The target was a Roadblock/LAMTOR2 domain-containing protein from the Terrabacteria group.

Target sequence: MELDEILSNLIENVDGAIGAAVGGLDGLLVEQFPADARVPLSSLVAENANLIRNTVNAYKTVLNLGAVGEMIVQSDKVMSYLRPITGDFFLTLVLEPKGNLGKARLMSNEAVRQLKGTLS

Starting minibinder sequence: SEEEMLELLYELAYRLGGEEGEEIAREVIRADEEEQEEHHHHHHDLEMRFRILRFTIIYRMRKAGINTDGV

Predicted starting complex, target first:
């Protein structure tokens, strides 16, 4: 299954989803959906890569508090839901500020499972 | 070194897809360099950067219709 198909299925099943992207932890956008999202997914991936890389290293290596499973950034305009996929890649799912986080988490579990198969 | 890594990526792309493959690699590498500059991404593991660039180049080549079997 292609990356854009996995992403489209994800956002179709999460109320309030604006878009989703797979990024590399170096900040490179690998794929996004939709192509014409109303939020700057490429720039978000670049900024979120810095956040995830630093937080994962802090928890696992510096603090010895285990692997980071997810990160959530809530602004007044969006909710960003972030998931590590592998040691190199991560998922960014962007929702309206009042989007359904519970559904986002549930559907992202399946998306991450599929992405791990494709990104390896 | 970074220079050697980039040379390997260009060689791989050319071997798999000729000039079209190399052009795709150039576009992906340029995008990566621009993100590093624009978002103040400083050095992280060069091996990680290589794996991400390699995957992305091959993915983009495959989406463009280039046969990347055997990678």
């Amino acid at each position: 299954m292609e990356l854009d198909e996995i992403l489209s299925n994800l956002i179709e099943n999460v109320d309030g989803a604006i878009g989703a992207a797979v990024g590399g932890l170096d900040g490179l956008l690998v794929e996004q959906f939709p192509a014409d999202a109303r939020v700057p997914l490429s720039s978000l991936v670049a900024e979120n890569a810095n956040l995830i890389r630093n937080t994962v290293n802090a928890y696992k290596t510096v603090l010895n508090l285990g692997a980071v499973g997810e990160m959530i950034v809530q602004s007044d305009k969006v909710m960003s839901y972030l998931r590590p996929i592998t040691g190199d890649f991560f998922l960014t799912l962007v929702l309206e500020p009042k989007g359904n986080l519970g559904k986002a988490r549930l559907m992202s579990n399946e998306a991450v499972r599929q992405l791990k198969g494709t990104l390896s | 070194s970074e220079e050697e890594m980039l040379e390997l990526l260009y060689e791989l792309a050319y071997r798999l897809g000729g000039e079209e493959g190399e052009e795709i690699a150039r576009e992906v590498i340029r995008a990566d360099e621009e993100e590093q500059e624009e978002h103040h991404h400083h050095h992280h593991d060069l091996e990680m950067r290589f794996r991400i660039l390699r995957f992305t180049i091959i993915y983009r080549m495959r989406k463009a219709g280039i046969n990347t079997d055997g990678v």

All structures and outcomes below were predicted by a model, and none was measured experimentally.

## Mutant 1: Q36M+I52M

Q36M+I52M was expected to be a much weaker binder than the starting sequence. Binder Ile52, on helix 3, had nestled against target Gly24, Leu25, Asp26, Leu28, Asp88 and Phe89. Methionine kept all but Leu28, suggesting that an unbranched chain filled the site less well. Position 36 only grazed target Asp26 before and after, though its contribution could not be separated.

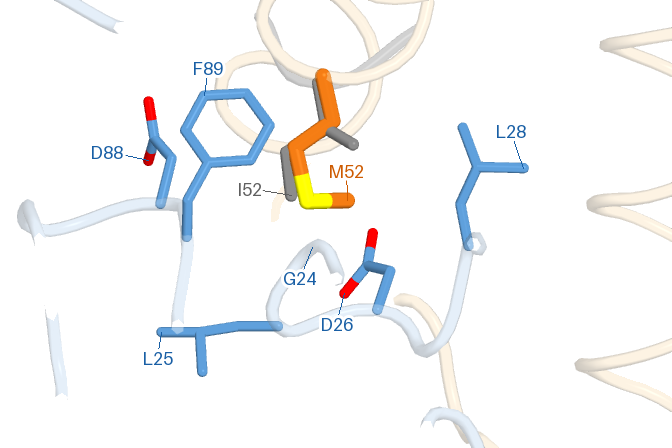
I52M with target Gly24, Leu25, Asp26, Leu28, Asp88 and Phe89, showing the old side chain in gray, the new one in orange and the target residues in blue. Dashes in these pictures mark polar contacts in a single prediction; the description keeps to bonds found in a majority of the models.

## Mutant 2: A31M+I52G+K63Q

A31M+I52G+K63Q was far less likely to bind, by the model, and could not be placed reliably on the target. Glycine removed the binder's Ile52 side chain, plausibly leaving a cavity. However, glutamine also removed the charge that had paired Lys63 with target Asp4 and Glu31, and methionine added bulk near target Leu28.

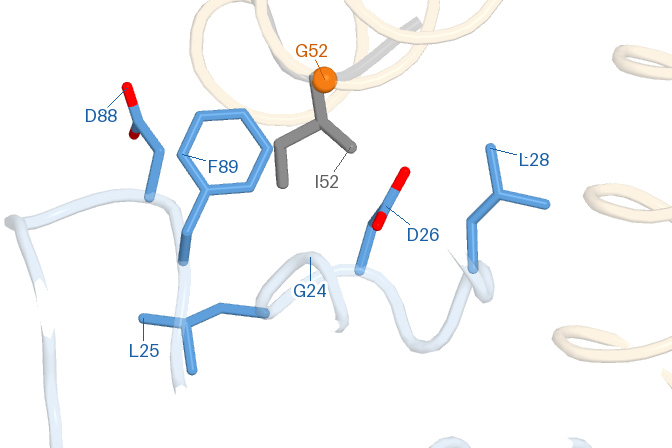
I52G with target Gly24, Leu25, Asp26, Leu28, Asp88 and Phe89.

## Mutant 3: E35Y+M48A+L53F

E35Y+M48A+L53F underperformed in silico. Binder Tyr35 preserved a hydrogen bond to target Ser42, and Phe53 leaned on target Leu28. Ala48 lost methionine's contact with target Leu25, as did the neighboring Ile52. Poorer coverage of this leucine may have outweighed the new aromatic packing.

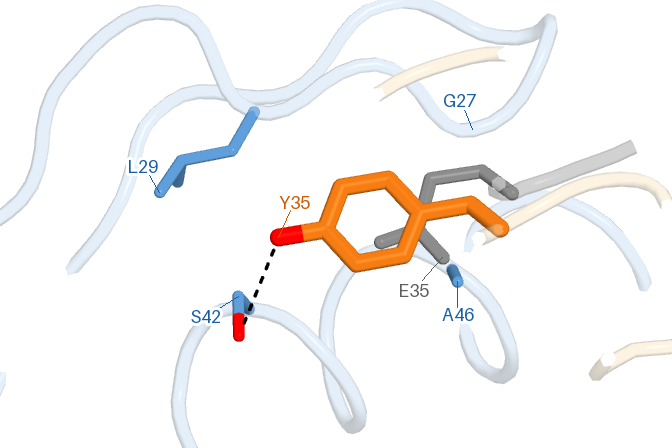
E35Y with target Gly27, Leu29, Ser42 and Ala46.

## Mutant 4: R49Y+L53K+R62K

R49Y+L53K+R62K was expected to bind much more weakly. Binder Lys53 gained a salt bridge to target Asp26 and rested on Leu28, while positions 49 and 62 had little contact in either form. Binder Arg51 stopped packing against target Asp88, but the contacts did not account for so large a decline.

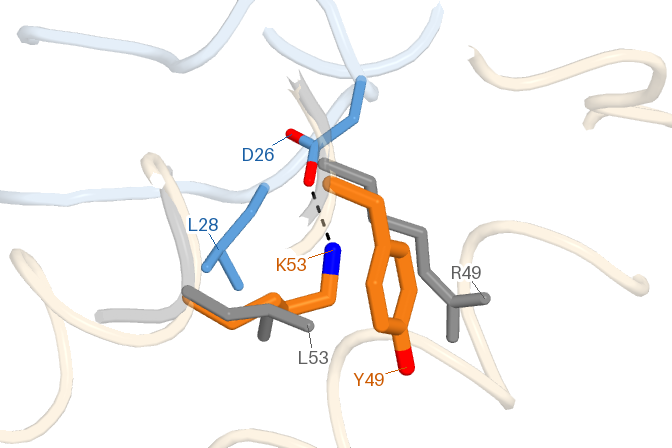
L53K and R49Y with target Asp26 and Leu28.

## Mutant 5: R60F+K63R

R60F+K63R underperformed markedly in silico. Binder Arg60 had donated hydrogen bonds to the backbone of target Leu29 and Val30, which a phenylalanine side chain cannot do. Arg63 retained the salt bridges to target Asp4 and Glu31 and added Glu2, making the lost backbone bonds the likelier cause.

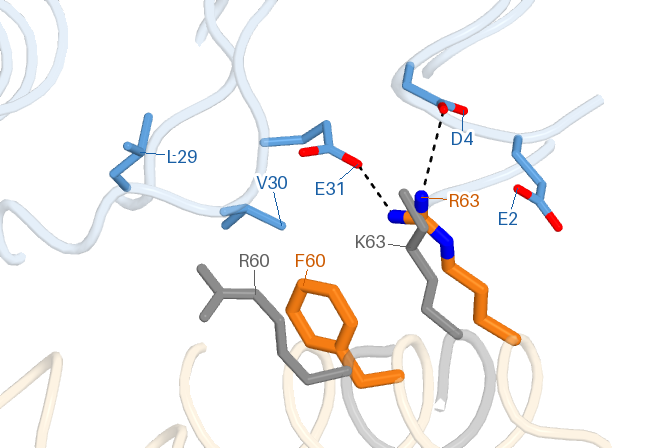
K63R and R60F with target Glu2, Asp4, Leu29, Val30 and Glu31.

## Mutant 6: H44R+I52L+K63E

By the model, H44R+I52L+K63E was much less likely to bind, and no dependable complex emerged. The substitutions replaced a binder histidine lying against target Asp26, shifted the branch point of side chain 52, and put a negative charge where lysine had faced target Asp4 and Glu31. Any of these could have contributed.

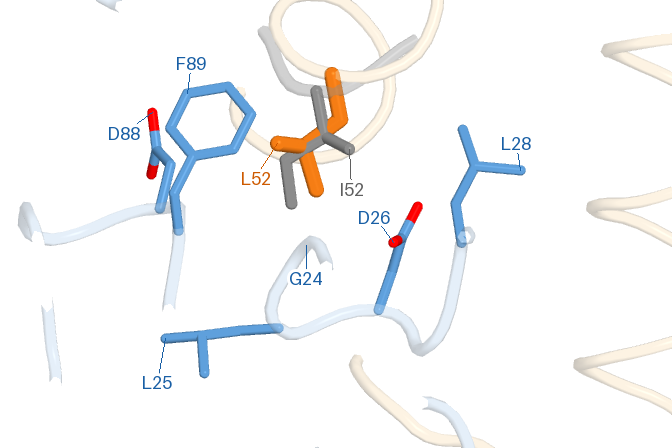
I52L with target Gly24, Leu25, Asp26, Leu28, Asp88 and Phe89.

## Mutant 7: D32A+L53I

D32A+L53I was expected to be a stronger binder and became the parent sequence. Binder Asp32, on helix 2, had sat close to target Asp26, so alanine probably relieved repulsion. Ile53 made only glancing contact, as leucine had, although its effect was not isolated. Target Asp26 also gained packing from binder Met48 and a salt bridge from Arg49.

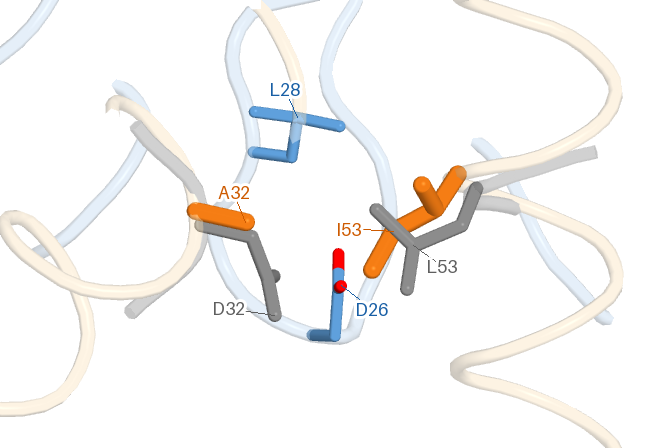
D32A and L53I with target Asp26 and Leu28.

## Mutant 8: M48Q+I58L

M48Q+I58L performed on a par with the parent sequence in silico and was not retained. Binder Gln48 traded packing on target Leu25 and Asp26 for hydrogen bonds to Asp88 and the Gly87 backbone, apparently an even exchange. Binder position 58 made no lasting contact in either form.

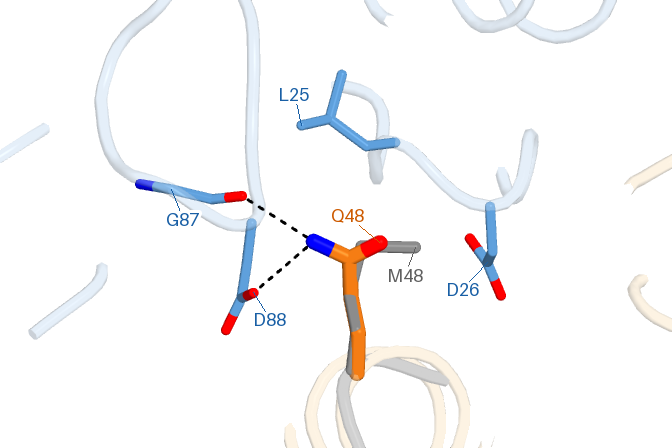
M48Q with target Leu25, Asp26, Gly87 and Asp88.

## Mutant 9: V28T+E35A+H44V

V28T+E35A+H44V outperformed the parent sequence in silico and replaced it. Binder Ala35 settled against target Gly27, which glutamate had only brushed in the parent sequence. In the binder's loop, Val44 packed against target Asp26 and Arg53, where His44 had no longer held a stable contact. Thr28 remained peripheral, while Ala32 now packed on target Leu28. Compact side chains may have allowed a closer fit, despite loss of the Arg49 salt bridge to target Asp26.

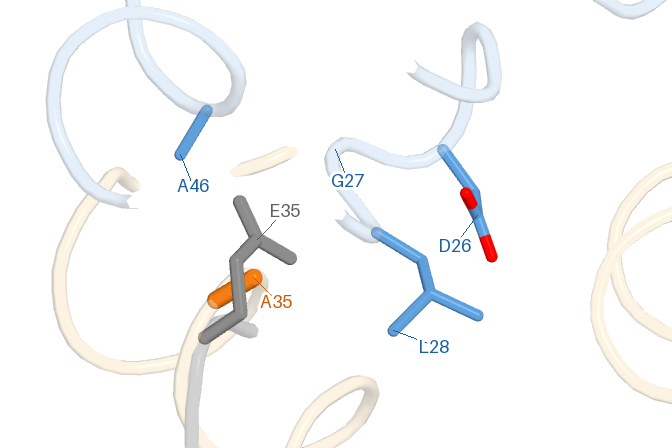
E35A with target Asp26, Gly27, Leu28 and Ala46.

## Mutant 10: A32K+R60A

A32K+R60A was expected to be a far weaker binder. Ala60 gave up the hydrogen bond to the target Leu29 backbone. Binder Lys32 reached the backbone of Leu29 and Val30 instead, but the pose shifted, and Ala35 and His39 lost packing on target Gly27 and Ala46, respectively. Either removing Arg60 or crowding position 32 could have displaced helix 2.

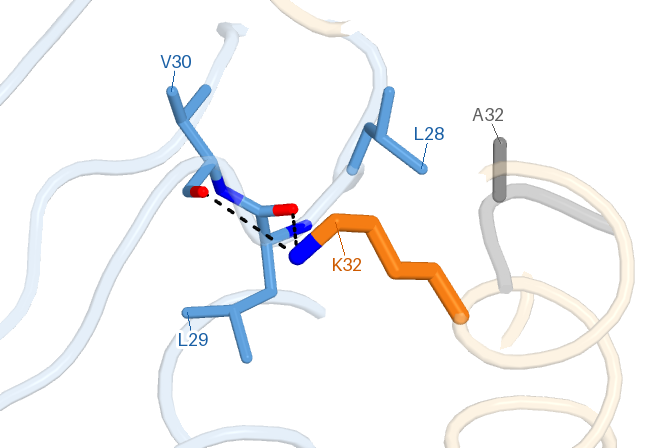
A32K with target Leu28, Leu29 and Val30, with the old binder superimposed on the new pose.

## Mutant 11: E7R+H41K+M48Q

E7R+H41K+M48Q was less likely to bind, by the model. Binder His41 had packed against target Asp26, Ala46 and Asn50, hydrogen bonding to Asn50 and the Ala46 backbone, whereas lysine merely skimmed Asn50. Position 7 lay away from the interface, and Gln48 repeated the bonds tolerated in mutant 8, so loss of the histidine ring was the probable cause.

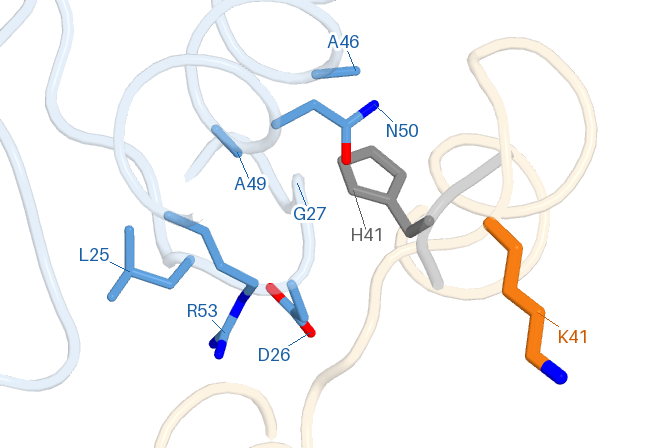
H41K with target Leu25, Asp26, Gly27, Ala46, Ala49, Asn50 and Arg53.

## Mutant 12: A32G+M48L

A32G+M48L was expected to bind about as well as the parent sequence, which was kept. Binder Gly32 lost most of alanine's contact with target Leu28, while Leu48 maintained packing on target Leu25 and extended it to Asp88. The effects were presumably small or offsetting.

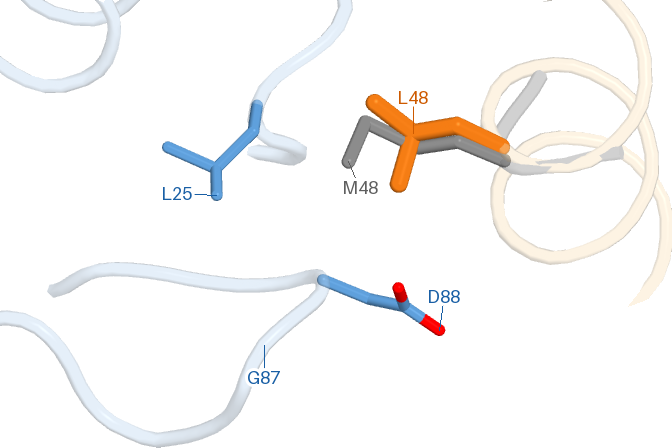
M48L with target Leu25, Gly87 and Asp88.

## Mutant 13: E20Q+E27Q+H43D

E20Q+E27Q+H43D matched the parent sequence in silico and was not carried forward. Binder positions 20 and 27 did not engage the target. Asp43 turned a marginal contact with target Arg53 into a salt bridge, but such pairs often gain little over contact with water.

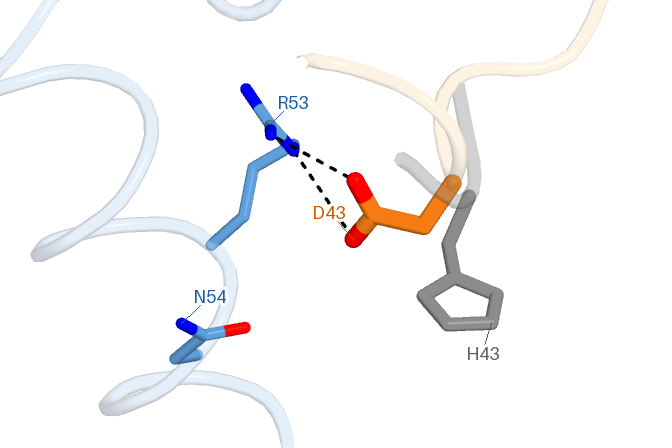
H43D with target Arg53 and Asn54.

## Mutant 14: H39S+R49E+K63E

By the model, H39S+R49E+K63E was about as likely to bind as the parent sequence, which stayed in place. Binder Ser39 kept contact with target Ala46 and a backbone hydrogen bond to Asn50, but lost Ser43 and Glu47. Binder Glu38 picked up Ser43, perhaps compensating, while His41 lost Asp26 and Ala46. Glu49 approached target Asp26, and Glu63 faced target Asp4 and Glu31 without salt bridges. Tolerance of these like charges suggested that losing Lys63 had not alone caused the declines of mutants 2 and 6.

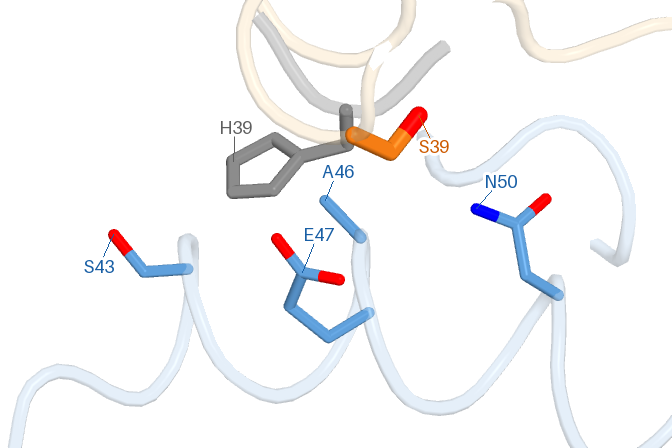
H39S with target Ser43, Ala46, Glu47 and Asn50.

## Mutant 15: R49I+Y59D+K63L

R49I+Y59D+K63L was far less likely to bind, by the model, and its placement was uncertain. Binder Tyr59 had packed against target Leu3 and Glu31 and hydrogen bonded to the latter. Aspartate removed the ring and introduced a negative charge beside that glutamate. Because positions 49 and 63 had just tolerated charge reversal, Y59D was the leading suspect.

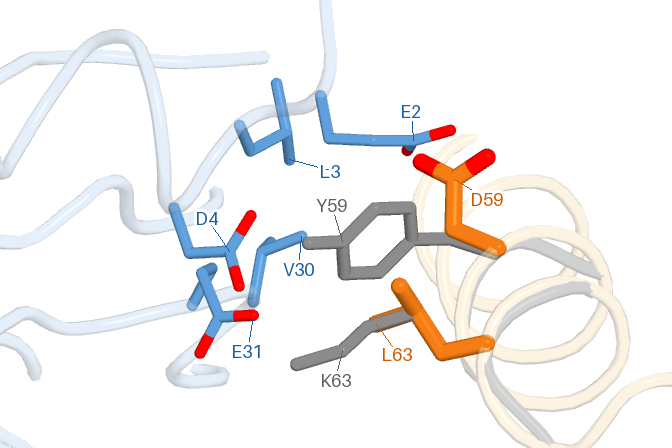
Y59D and K63L with target Glu2, Leu3, Asp4, Val30 and Glu31, with the mutant superimposed on the earlier design's pose.

## Mutant 16: H43D+M48Q

H43D+M48Q showed no clear change in silico and was not adopted. Binder Asp43 again paired with target Arg53, and Gln48 again exchanged packing on target Leu25 for hydrogen bonds to Asp88 and the Gly87 backbone. Combining these polar contacts brought no evident benefit.

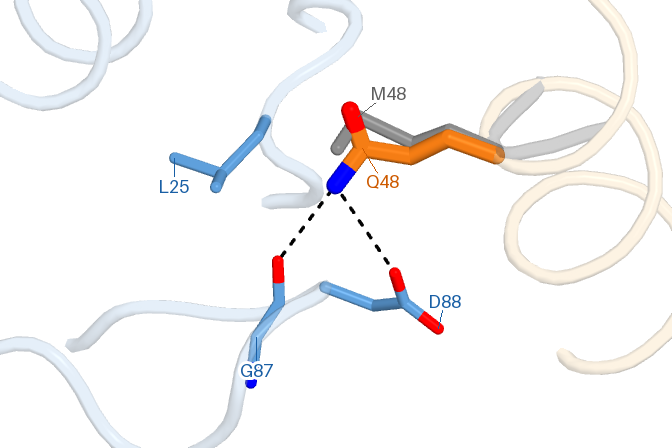
M48Q with target Leu25, Gly87 and Asp88.

## Final design and interface preferences

The best design was mutant 9, carrying V28T+D32A+E35A+H44V+L53I relative to the start. It was expected to be a stronger binder than the starting sequence, and its interface was modelled with confidence.

Final sequence: SEEEMLELLYELAYRLGGEEGEEIARETIRAAEEAQEEHHHHHVDLEMRFRIIRFTIIYRMRKAGINTDGV

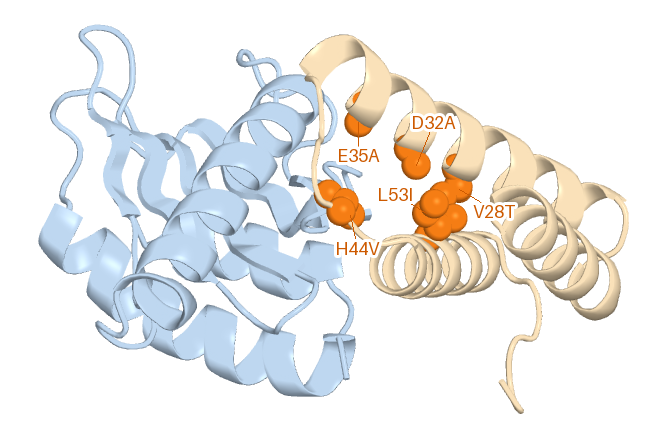
The final complex, with the target in pale blue, the binder in pale orange and the side chains that differ from the start as orange spheres.

The predictions favored a nonpolar core on binder helix 3: Ile52 against the target's Gly24–Leu28 segment and Phe89, Phe55 against Val30, Phe89 and Leu119, and Thr56 against Leu28 and Val30. Around it, they favored Tyr59 at target Leu3 and Glu31, Arg60 bonding to the target Leu29 backbone, and His41 beside target Ala46 and Asn50. Every mutant replacing Ile52, Tyr59, Arg60 or His41 fared worse, though always alongside other substitutions; Phe55 and Thr56 were never varied.

Near the target's Asp26–Leu28 loop, the predictions favored small, uncharged side chains, namely alanine at binder positions 32 and 35 and valine at 44, and argued against aspartate at 32. Position 48 accepted methionine, leucine or glutamine, while alanine appeared only in a poorer mutant. Positions 39, 43, 49 and 63 tolerated change. Extra salt bridges at the rim brought no clear predicted gain, and the results argued against giving up close packing or backbone hydrogen bonds to obtain them.